# Editing a nanobody against single-stranded DNA-binding protein

The target is single-stranded DNA-binding protein.

Target sequence: MYNTKTATINNEEFNSNYIPVGINDNITLKEVSVEKSPQGKDFLRVTFENEAGQTAEFTEWKNEKNMWIKTDADLQNKDNQQFGRIIQLINCFTTTPDVEINSFDEMIKWVKGILDPFIKDKKNLRLKVTYNKNGYTQVSKYGTYVEPMDVAESQIKLFKNDLLERPVKADAEKPADPLATNPMNVDTPVTEAKDVNELPF

Starting nanobody (numbered sequentially along the chain): QVQLVESGGGLVQAGGTLKLSCAASGSVTTINNAAWYRQAPGKQRELVASIDSDGNAYYADSVKGRFTISKDNAENTLYLRMNSLKPEDTAVYYCKAEIPQERIDFDYWGQGTQVTVSS

Modelled complex:
């Protein structure tokens, strides 16, 4: 019996437009693009592809001060980490030249210019993919995330904080006990100081 | 086509209270990280409060203890409750929300709402 209303999809096996989580072999660079957000901010998008045509991507955005990036030194540290991630990718194809680039917008155009000629080479890479907080796969941005397949010993590692199982989100199927959460429901303002969250006696 | 619309601004006497709302409309599945910024005339835009996707709230020193940020993912709305308002709080207040479109989280900005605190 074949019925379109009762057909199901095995997400682990057939939801496969995307490179699966974990460490993946035989990955190639597919596209490097400088794009604009809906609000007009430039960003970098880097897309990888496997032999089956599945993809994974990461994006890079201009770092700005916020509650975690409070000082110019904090901002410079974030920019240094960001550039380090990009250099990992460039070094898969060529030695990164010595450069000093004073703006994010110039840096991402420069990155595209460096990487674009190598796309046609279809060089085989090893790539780390994890889930993001929204339950989508993404290229990991933590630690060594990309390397050529021909390195003598892989430097890519799975870490404790790597999200290798799809996180449960509010847009998932509703749990049977939706009100089990503590009064610190993150979407509800705390209006009374009823501090029932304090340690019990 | 996602839009953020602020409301709840206005004129209030010092010591007063206002509650700002920022409603997200369009293709909105969730609001992840979100924040309120403000800009007084002749000044740079500054962070007032932020709330992360886990619901942890963070505040600028100048508003800590007086302002409360919250969000309601069921209604796709961000709030800022402002107590004990001072003339120095006079500014245009902007909401900012990180909203996924397909697989990418984008930042969206509202158009701003004026808050004026008279002495």
């Amino acid at each position: 019996m074949y019925n379109t209303k009762t057909a199901t999809i095995n997400n682990e096996e057939f939801n496969s437009n995307y490179i699966p989580v974990g460490i993946n072999d035989n990955i190639t660079l597919k596209e490097v693009s400088v794009e604009k957000s809906p609000q007009g901010k430039d960003f970098l998008r880097v897309t990888f592809e496997n032999e089956a045509g599945q993809t994974a991507e990461f994006t890079e955005w201009k770092n700005e001060k916020n509650m975690w990036i409070k000082t110019d030194a904090d901002l410079q540290n974030k920019d240094n980490q960001q550039f380090g991630r990009i250099i990992q990718l460039i070094n898969c194809f060529t030695t990164t030249p010595d450069v000093e680039i004073n703006s994010f917008d110039e840096m991402i155009k420069w990155v595209k210019g460096i990487l674009d000629p190598f796309i046609k080479d279809k060089k085989n890479l090893r790539l780390k993919v994890t889930y993001n907080k929204n339950g989508y796969t993404q290229v990991s941005k933590y630690g060594t995330y990309v390397e050529p397949m021909d390195v003598a010993e892989s430097q890519i590692k799975l870490f404790k904080n790597d999200l290798l199982e799809r996180p449960v989100k509010a847009d998932a199927e509703k749990p049977a006990d939706p009100l089990a959460t503590n009064p610190m429901n993150v979407d509800t303002p705390v209006t009374e100081a009823k501090d029932v969250n304090e340690l019990p006696f | 086509q996602v839009q953020l619309v602020e409301s709840g601004g206005g004129l209030v006497q010092a010591g007063g209270t206002l509650k700002l709302s920022c409603a997200a409309s369009g293709s909105v599945t969730t609001i992840n990280n979100a924040a309120w910024y403000r800009q007084a005339p002749g000044k740079q835009r500054e962070l007032v409060a932020s709330i992360d996707s886990d619901g942890n709230a963070y505040y600028a020193d100048s508003v800590k203890g007086r302002f409360t940020i919250s969000k309601d993912n069921a209604e796709n709305t961000l709030y800022l409750r402002m107590n004990s308002l001072k003339p120095e709080d006079t500014a245009v207040y902007y909401c900012k929300a990180e909203i996924p479109q397909e697989r990418i989280d984008f930042d969206y900005w509202g158009q701003g709402t004026q808050v004026t605190v008279s002495s």

Every structure and binding change described here is a computational prediction, not an experimental observation.

## Variant 1

The starting nanobody is the first working design. Its CDR2 residue Y58 rests against target M67 and W68. In CDR3, P100 grazes target N134, D105 forms a salt bridge with K133 and a hydrogen bond with N134, and F106 nestles among S37, P38, F43 and W61. Suppose someone swaps in Y58N, P100T, D105N and F106L. Is that an upgrade for predicted binding?

Result: No, a large predicted downgrade.

The model cannot place this variant reliably. Removing aromatic rings and a charge plausibly strips away both packing and electrostatic attraction, but no single edit can be blamed. The working design stays.

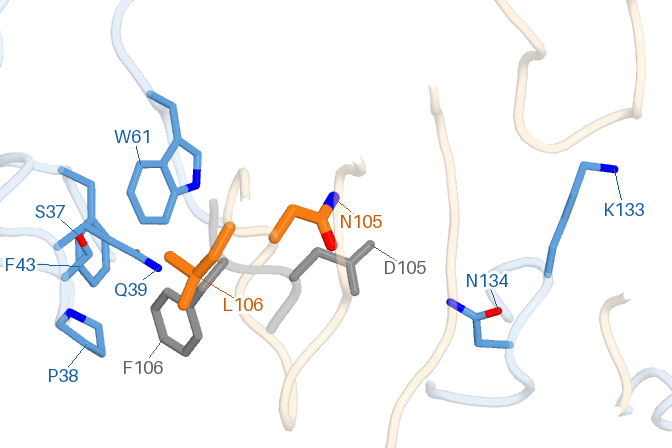
Binder edits F106L and D105N near target P38, F43, W61, K133 and N134, with old side chains gray, new ones orange and target residues blue. Throughout, dashed lines are the polar contacts of just the one model drawn; the text follows the consensus of the predictions, so the two can differ.

## Variant 2

In CDR3, binder I104 lies against target F43 and T59, while D105 pairs with target K133 and N134. Does the I104A, D105S variant gain or lose predicted affinity?

Result: It is predicted to lose a great deal.

No dependable binding position emerges. Alanine offers much less nonpolar surface than isoleucine, and serine cannot form a salt bridge, so either edit could contribute. Neither is kept.

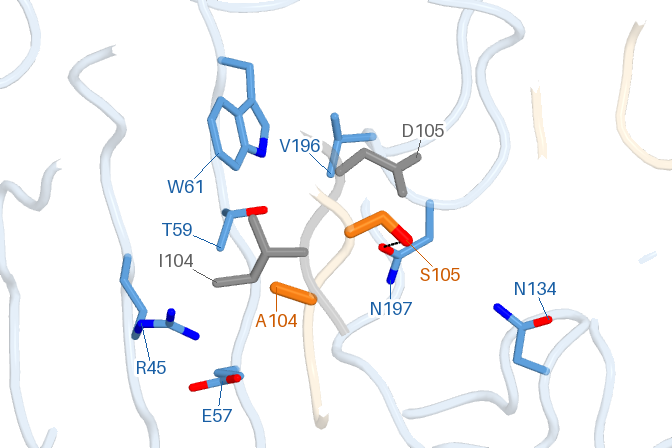
Binder edits I104A and D105S, with target R45, E57, T59, W61 and N134.

## Variant 3

Binder D105 bonds with target K133 and N134, and its CDR3 neighbor D107 only brushes target Q39. For predicted binding, is the D105H, D107N variant an upgrade or a downgrade?

Result: A steep predicted downgrade.

The placement is again too uncertain to read contacts from. Losing negative charge near target lysines may be the cost, although D105 never changes alone and its share is unknown. Both edits are dropped.

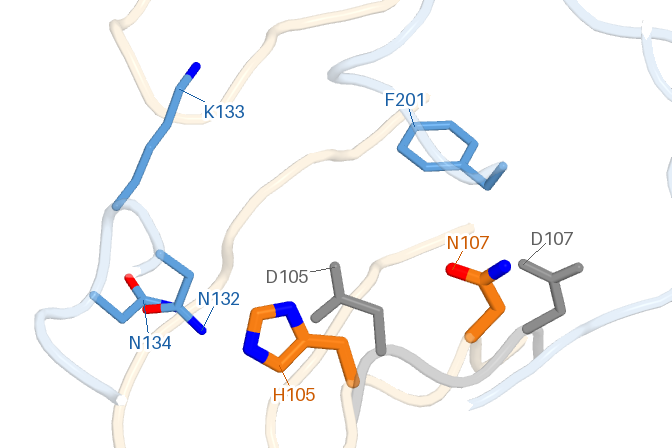
Binder edits D105H and D107N, with target N132, K133 and N134.

## Variant 4

Binder P100, in CDR3, makes only glancing contact with target N134. Suppose P100H is swapped in. Does modelled binding improve?

Result: No, it is a predicted downgrade.

H100 reaches target Y136, but the nanobody moves: binder Y58 loses target W68, and binder D105 loses its hydrogen bond to N134. Proline restricts the backbone, so it may help shape the loop while contributing little contact itself. P100 stays.

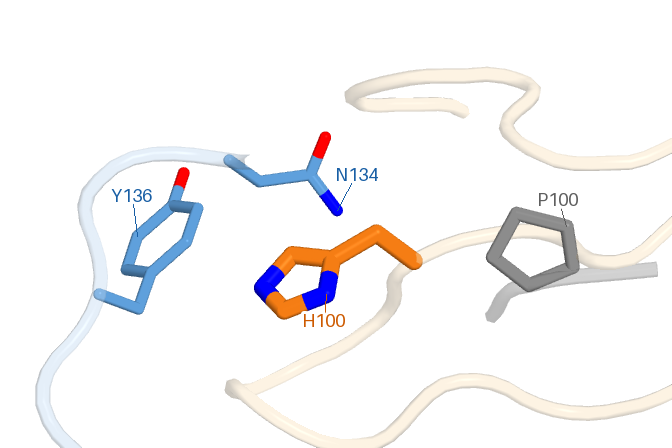
Binder edit P100H beside target N134 and Y136.

## Variant 5

Binder R103, in CDR3, lies against target Y18 and Y136 and hydrogen-bonds to T137, including its backbone. Does the R103D variant gain or lose computed affinity?

Result: It loses heavily in the prediction.

The model finds no trustworthy arrangement for the complex. Arginine is long, can lie along aromatic rings and donates hydrogen bonds. Aspartate probably cannot replace any of this, and it brings negative charge near target E57. R103 stays.

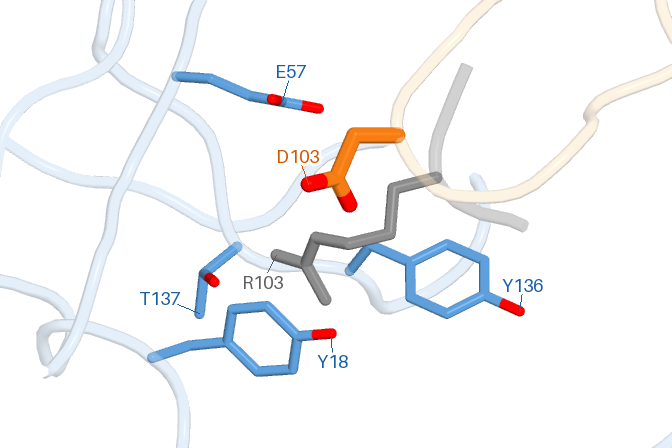
Binder edit R103D, laid onto the earlier design's pose, with target Y18, E57, Y136 and T137.

## Variant 6

Binder D107, in CDR3, just skims target Q39. For predicted binding, is D107E an upgrade or a downgrade?

Result: A predicted upgrade.

E107 forms a salt bridge with target K41. The nanobody settles a little differently, and the backbone of framework residue W109 gains a hydrogen bond to target Q39. Glutamate carries the same charge on a longer side chain, which likely brings the lysine within reach. D107E joins the working design.

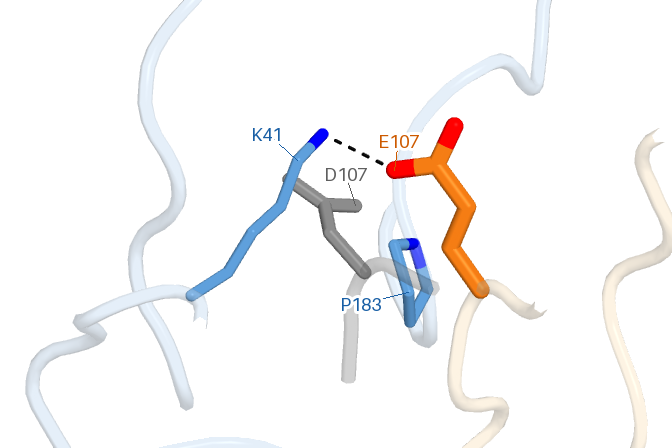
Binder edit D107E, with target K41 and P183.

## Variant 7

Binder N33, in CDR1, has no consistent target contact. Binder I104 now touches target F43 and M184. Suppose someone swaps in N33K and I104V. Is predicted binding better?

Result: No, it is predicted to be worse.

The nanobody binds in another orientation. K33 hydrogen-bonds to the backbone of target V196 and leans on L199, while V104 meets T59. These new contacts apparently do not make up for leaving the earlier arrangement, and the edits' effects cannot be separated. Neither is kept.

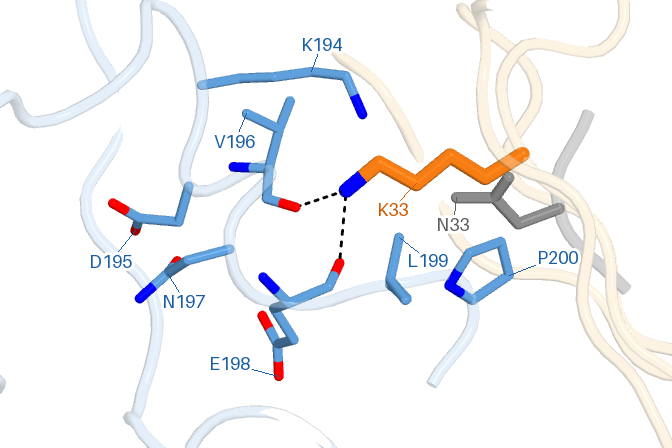
Binder edit N33K near target residues K194 through P200, including V196 and L199.

## Variant 8

Binder D52 in CDR2 and E98 in CDR3 have no lasting target contacts at this stage. Binder E107 pairs with target K41, and Y108 rests on target P38 and Q39. Does a variant with D52A, E98L, E107S and Y108N gain or lose predicted affinity?

Result: It is predicted to lose affinity by a wide margin.

The binding orientation changes. A52 stays out of contact and L98 grazes target E198. N108 and the backbone of S107 hydrogen-bond to target Q39, but the K41 salt bridge and the tyrosine's packing are gone. Those losses are plausible causes, though neither is isolated here. The working design stays.

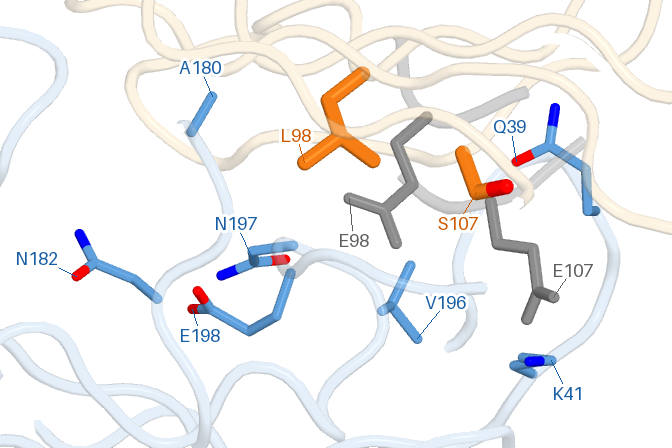
Binder edits E107S and E98L, with target Q39, K41 and E198.

## Variant 9

Binder Y108, at the end of CDR3, covers target P38 and Q39. For modelled binding, is Y108L an upgrade or a downgrade?

Result: A predicted downgrade.

L108 touches the same residues, with some movement of the nanobody, so the contacts alone do not explain the loss. A flat aromatic ring may fit against proline better than branched leucine does. Y108 stays.

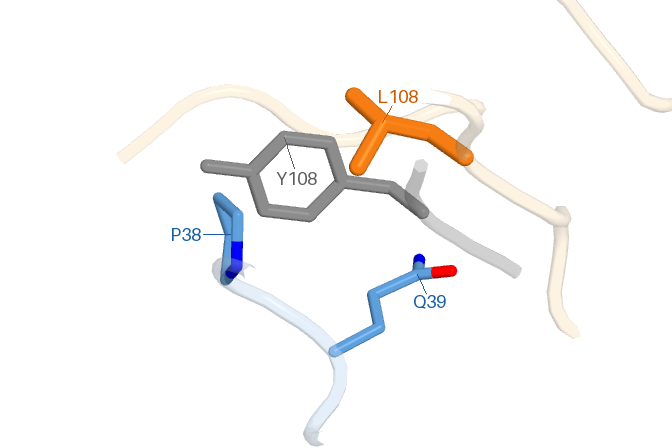
Binder edit Y108L beside target P38 and Q39.

## Variant 10

Binder N32, in CDR1, hydrogen-bonds to target N134. Binder S53, in CDR2, currently has no regular contact. Suppose N32D and S53Q go in together. Is that an upgrade for predicted binding?

Result: Yes, a predicted upgrade.

D32 keeps the bond to target N134, while Q53 lies along K133 and also hydrogen-bonds to N134. With a small repositioning, binder D54 gains a salt bridge to K133 and binder D105 gives up its bond to N134. Extra negative charge and a longer polar side chain could both suit this lysine-bearing target loop. Both edits join the working design.

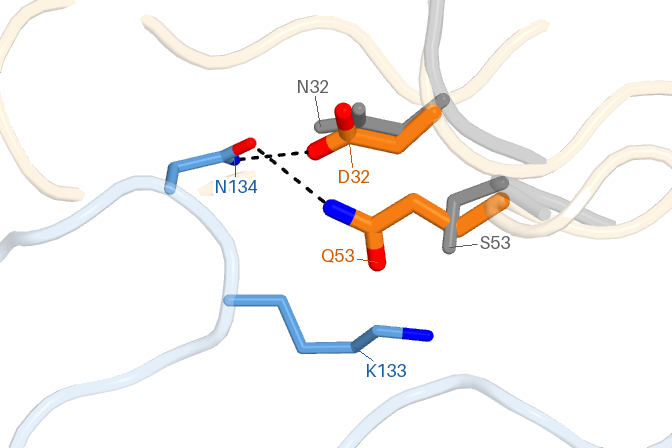
Binder edits S53Q and N32D beside target K133 and N134.

## Variant 11

Binder R103 still contacts target Y18 and Y136 and hydrogen-bonds to T137. Does the R103N variant gain or lose predicted affinity?

Result: It is predicted to lose affinity.

N103 touches target Y136 and E57 and hydrogen-bonds to E57, but no longer reaches Y18 or T137. The nanobody slides, and binder E102 loses a backbone hydrogen bond to Y136. Taken with R103D, this suggests that the site favors arginine's length and positive, hydrogen-donating tip. R103 stays.

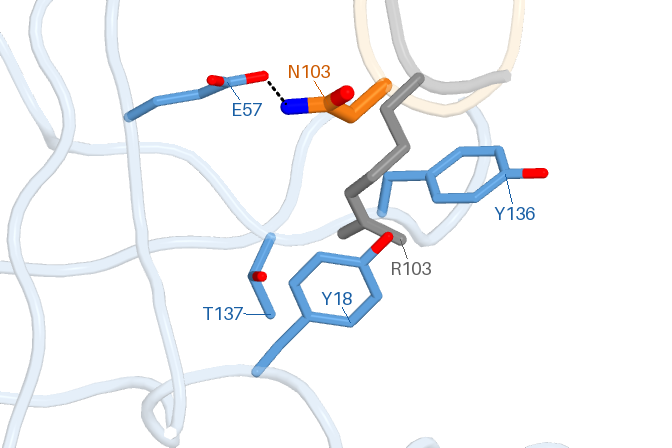
Binder edit R103N among target Y18, E57, Y136 and T137.

## Variant 12

Binder N33, D52 and E98 have no persistent target contacts, while binder Y58 lies against target M67 and W68. For predicted binding, is the N33D, D52L, Y58A, E98D variant an upgrade or a downgrade?

Result: A predicted upgrade.

L52 now presses against target W68, and A58 still touches M67 and W68. D33 and D98 remain out of contact. As the nanobody adjusts, binder S50 also meets W68, while binder D54 loses its salt bridge to K133. Leucine may give the tryptophan a nonpolar partner while alanine makes room, but no edit can be credited individually. All four join the working design.

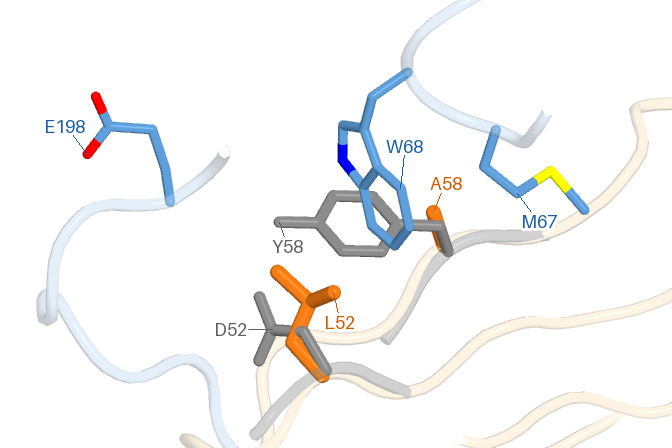
Binder edits Y58A and D52L, with the old binder laid onto the new pose, near target M67, W68 and E198.

## Variant 13

Binder G55, in CDR2, makes no sustained contact with the target. Suppose someone swaps in G55P. Does computed binding improve?

Result: No, it is a large predicted downgrade.

P55 makes no sustained contact either, yet the nanobody takes up a different orientation. Glycine allows backbone angles that proline forbids, so the edit may distort the CDR2 turn that presents L52 and Q53. G55 stays.

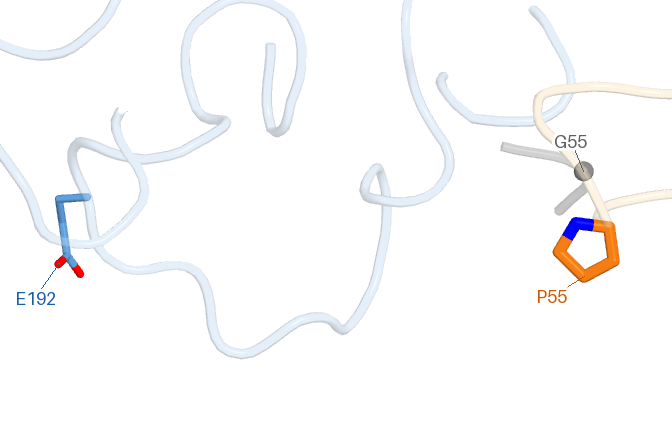
Binder edit G55P, with target E192.

## Variant 14

Binder S50, at the start of CDR2, sits against target W68. Does the S50F variant gain or lose predicted affinity?

Result: It is predicted to lose affinity sharply.

F50 touches both M67 and W68 of the target, but the nanobody is displaced. Binder L52 and A58 lose W68, and framework residue L47 loses target N66. The bulky ring probably crowds a patch that its neighbors already fill. S50 stays.

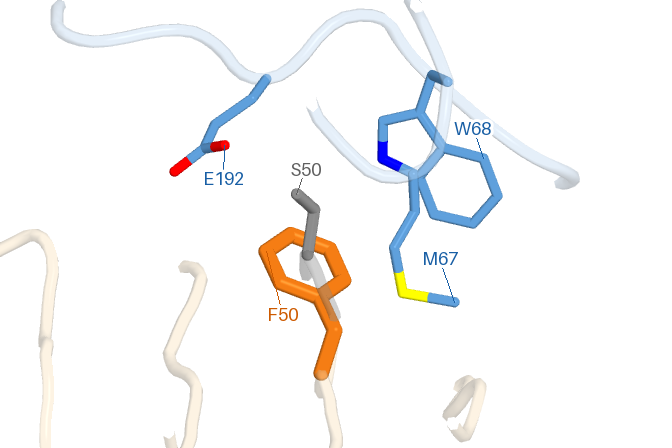
Binder edit S50F, with target M67, W68 and E192.

## Variant 15

Binder Q53 lies along target K133 and hydrogen-bonds to N134. For predicted binding, is Q53S, a return to the starting residue, an upgrade or a downgrade?

Result: Neither; the prediction is about the same.

After a small movement, S53 still touches target K133 but lacks the bond to N134. That bond therefore seems to add little here. This hints that N32D mattered more in variant 10, though the surrounding design has changed since then. The working design keeps Q53.

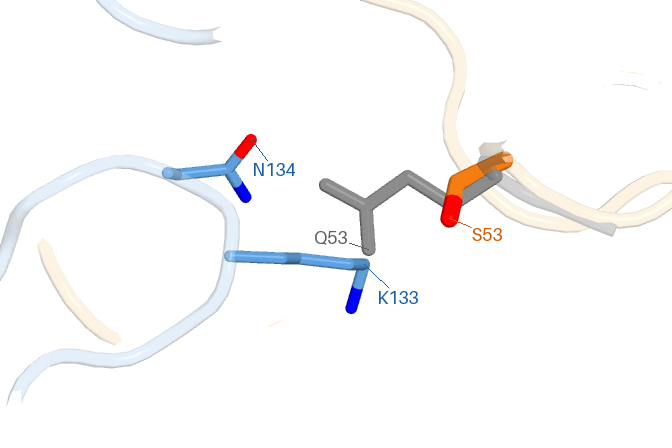
Binder edit Q53S beside target K133 and N134.

## Variant 16

Binder T30, in CDR1, lightly touches target N134. Binder A58 meets target M67 and W68, I104 rests on target T59, and Y108 covers target P38 and Q39. Suppose T30F, A58V, I104V and Y108T are swapped in. Is that an upgrade for predicted binding?

Result: No, a severe predicted downgrade.

The nanobody reorients. F30 leans on target N134 and V104 keeps T59, but V58 retains only M67 and T108 only Q39. Losing the tyrosine ring may contribute, as Y108L suggests, although the other edits could matter too. None is kept.

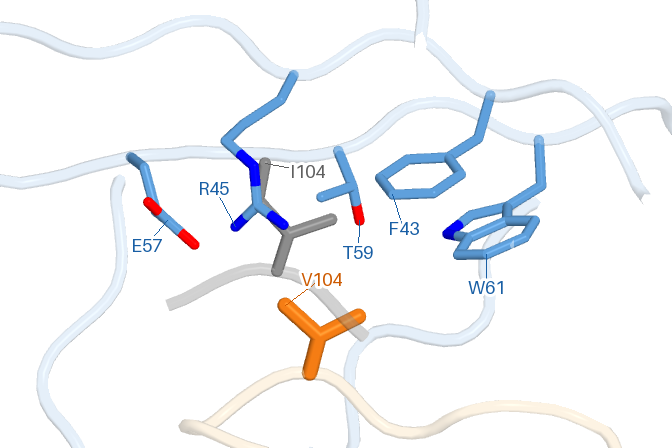
Binder edit I104V, with target F43, R45, E57, T59 and W61.

## What this target wants from a binder

The best design overall is variant 12, which carries N32D, N33D, D52L, S53Q, Y58A, E98D and D107E. It is predicted to bind far better than the starting nanobody, and its interface is modelled with confidence.

Final sequence: QVQLVESGGGLVQAGGTLKLSCAASGSVTTIDDAAWYRQAPGKQRELVASILQDGNAAYADSVKGRFTISKDNAENTLYLRMNSLKPEDTAVYYCKADIPQERIDFEYWGQGTQVTVSS

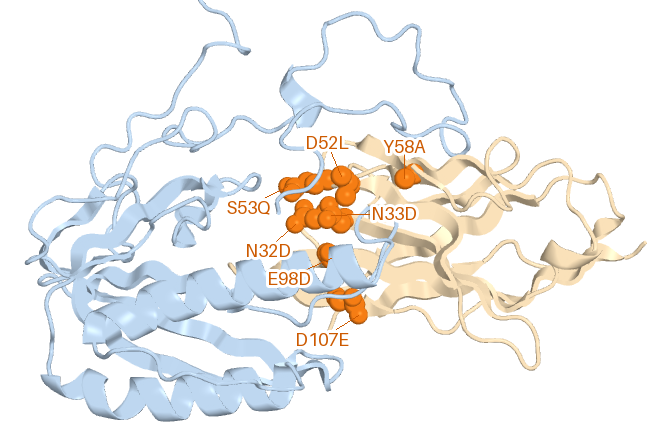
The whole final complex, with the target pale blue, the binder pale orange and side chains that differ from the start as orange spheres.

The clearest predicted preferences lie in CDR3. They favor arginine at binder position 103 for target Y18, Y136 and T137, the reach of glutamate at 107 for target K41, and tyrosine at 108 over target P38 and Q39. Binder F106 sits among target S37, P38, F43 and W61, and I104 against T59. Aromatic and nonpolar side chains look suitable there, though neither position is tested alone.

Around target M67 and W68, the predictions favor a close fit: small binder residues at 50 and 58, with leucine at 52 and framework L47 alongside. At target K133 and N134 they favor polar partners, with D32 supplying a hydrogen bond and either glutamine or serine serving at 53.

The predictions argue against a short side chain at binder position 103, a bulky ring at 50, and replacing the ring at 108. They also favor keeping G55 and P100, which probably shape the loops, and suggest caution with D105, which is replaced only alongside other edits. Above all, a new contact does not appear to help when it displaces the contacts already there.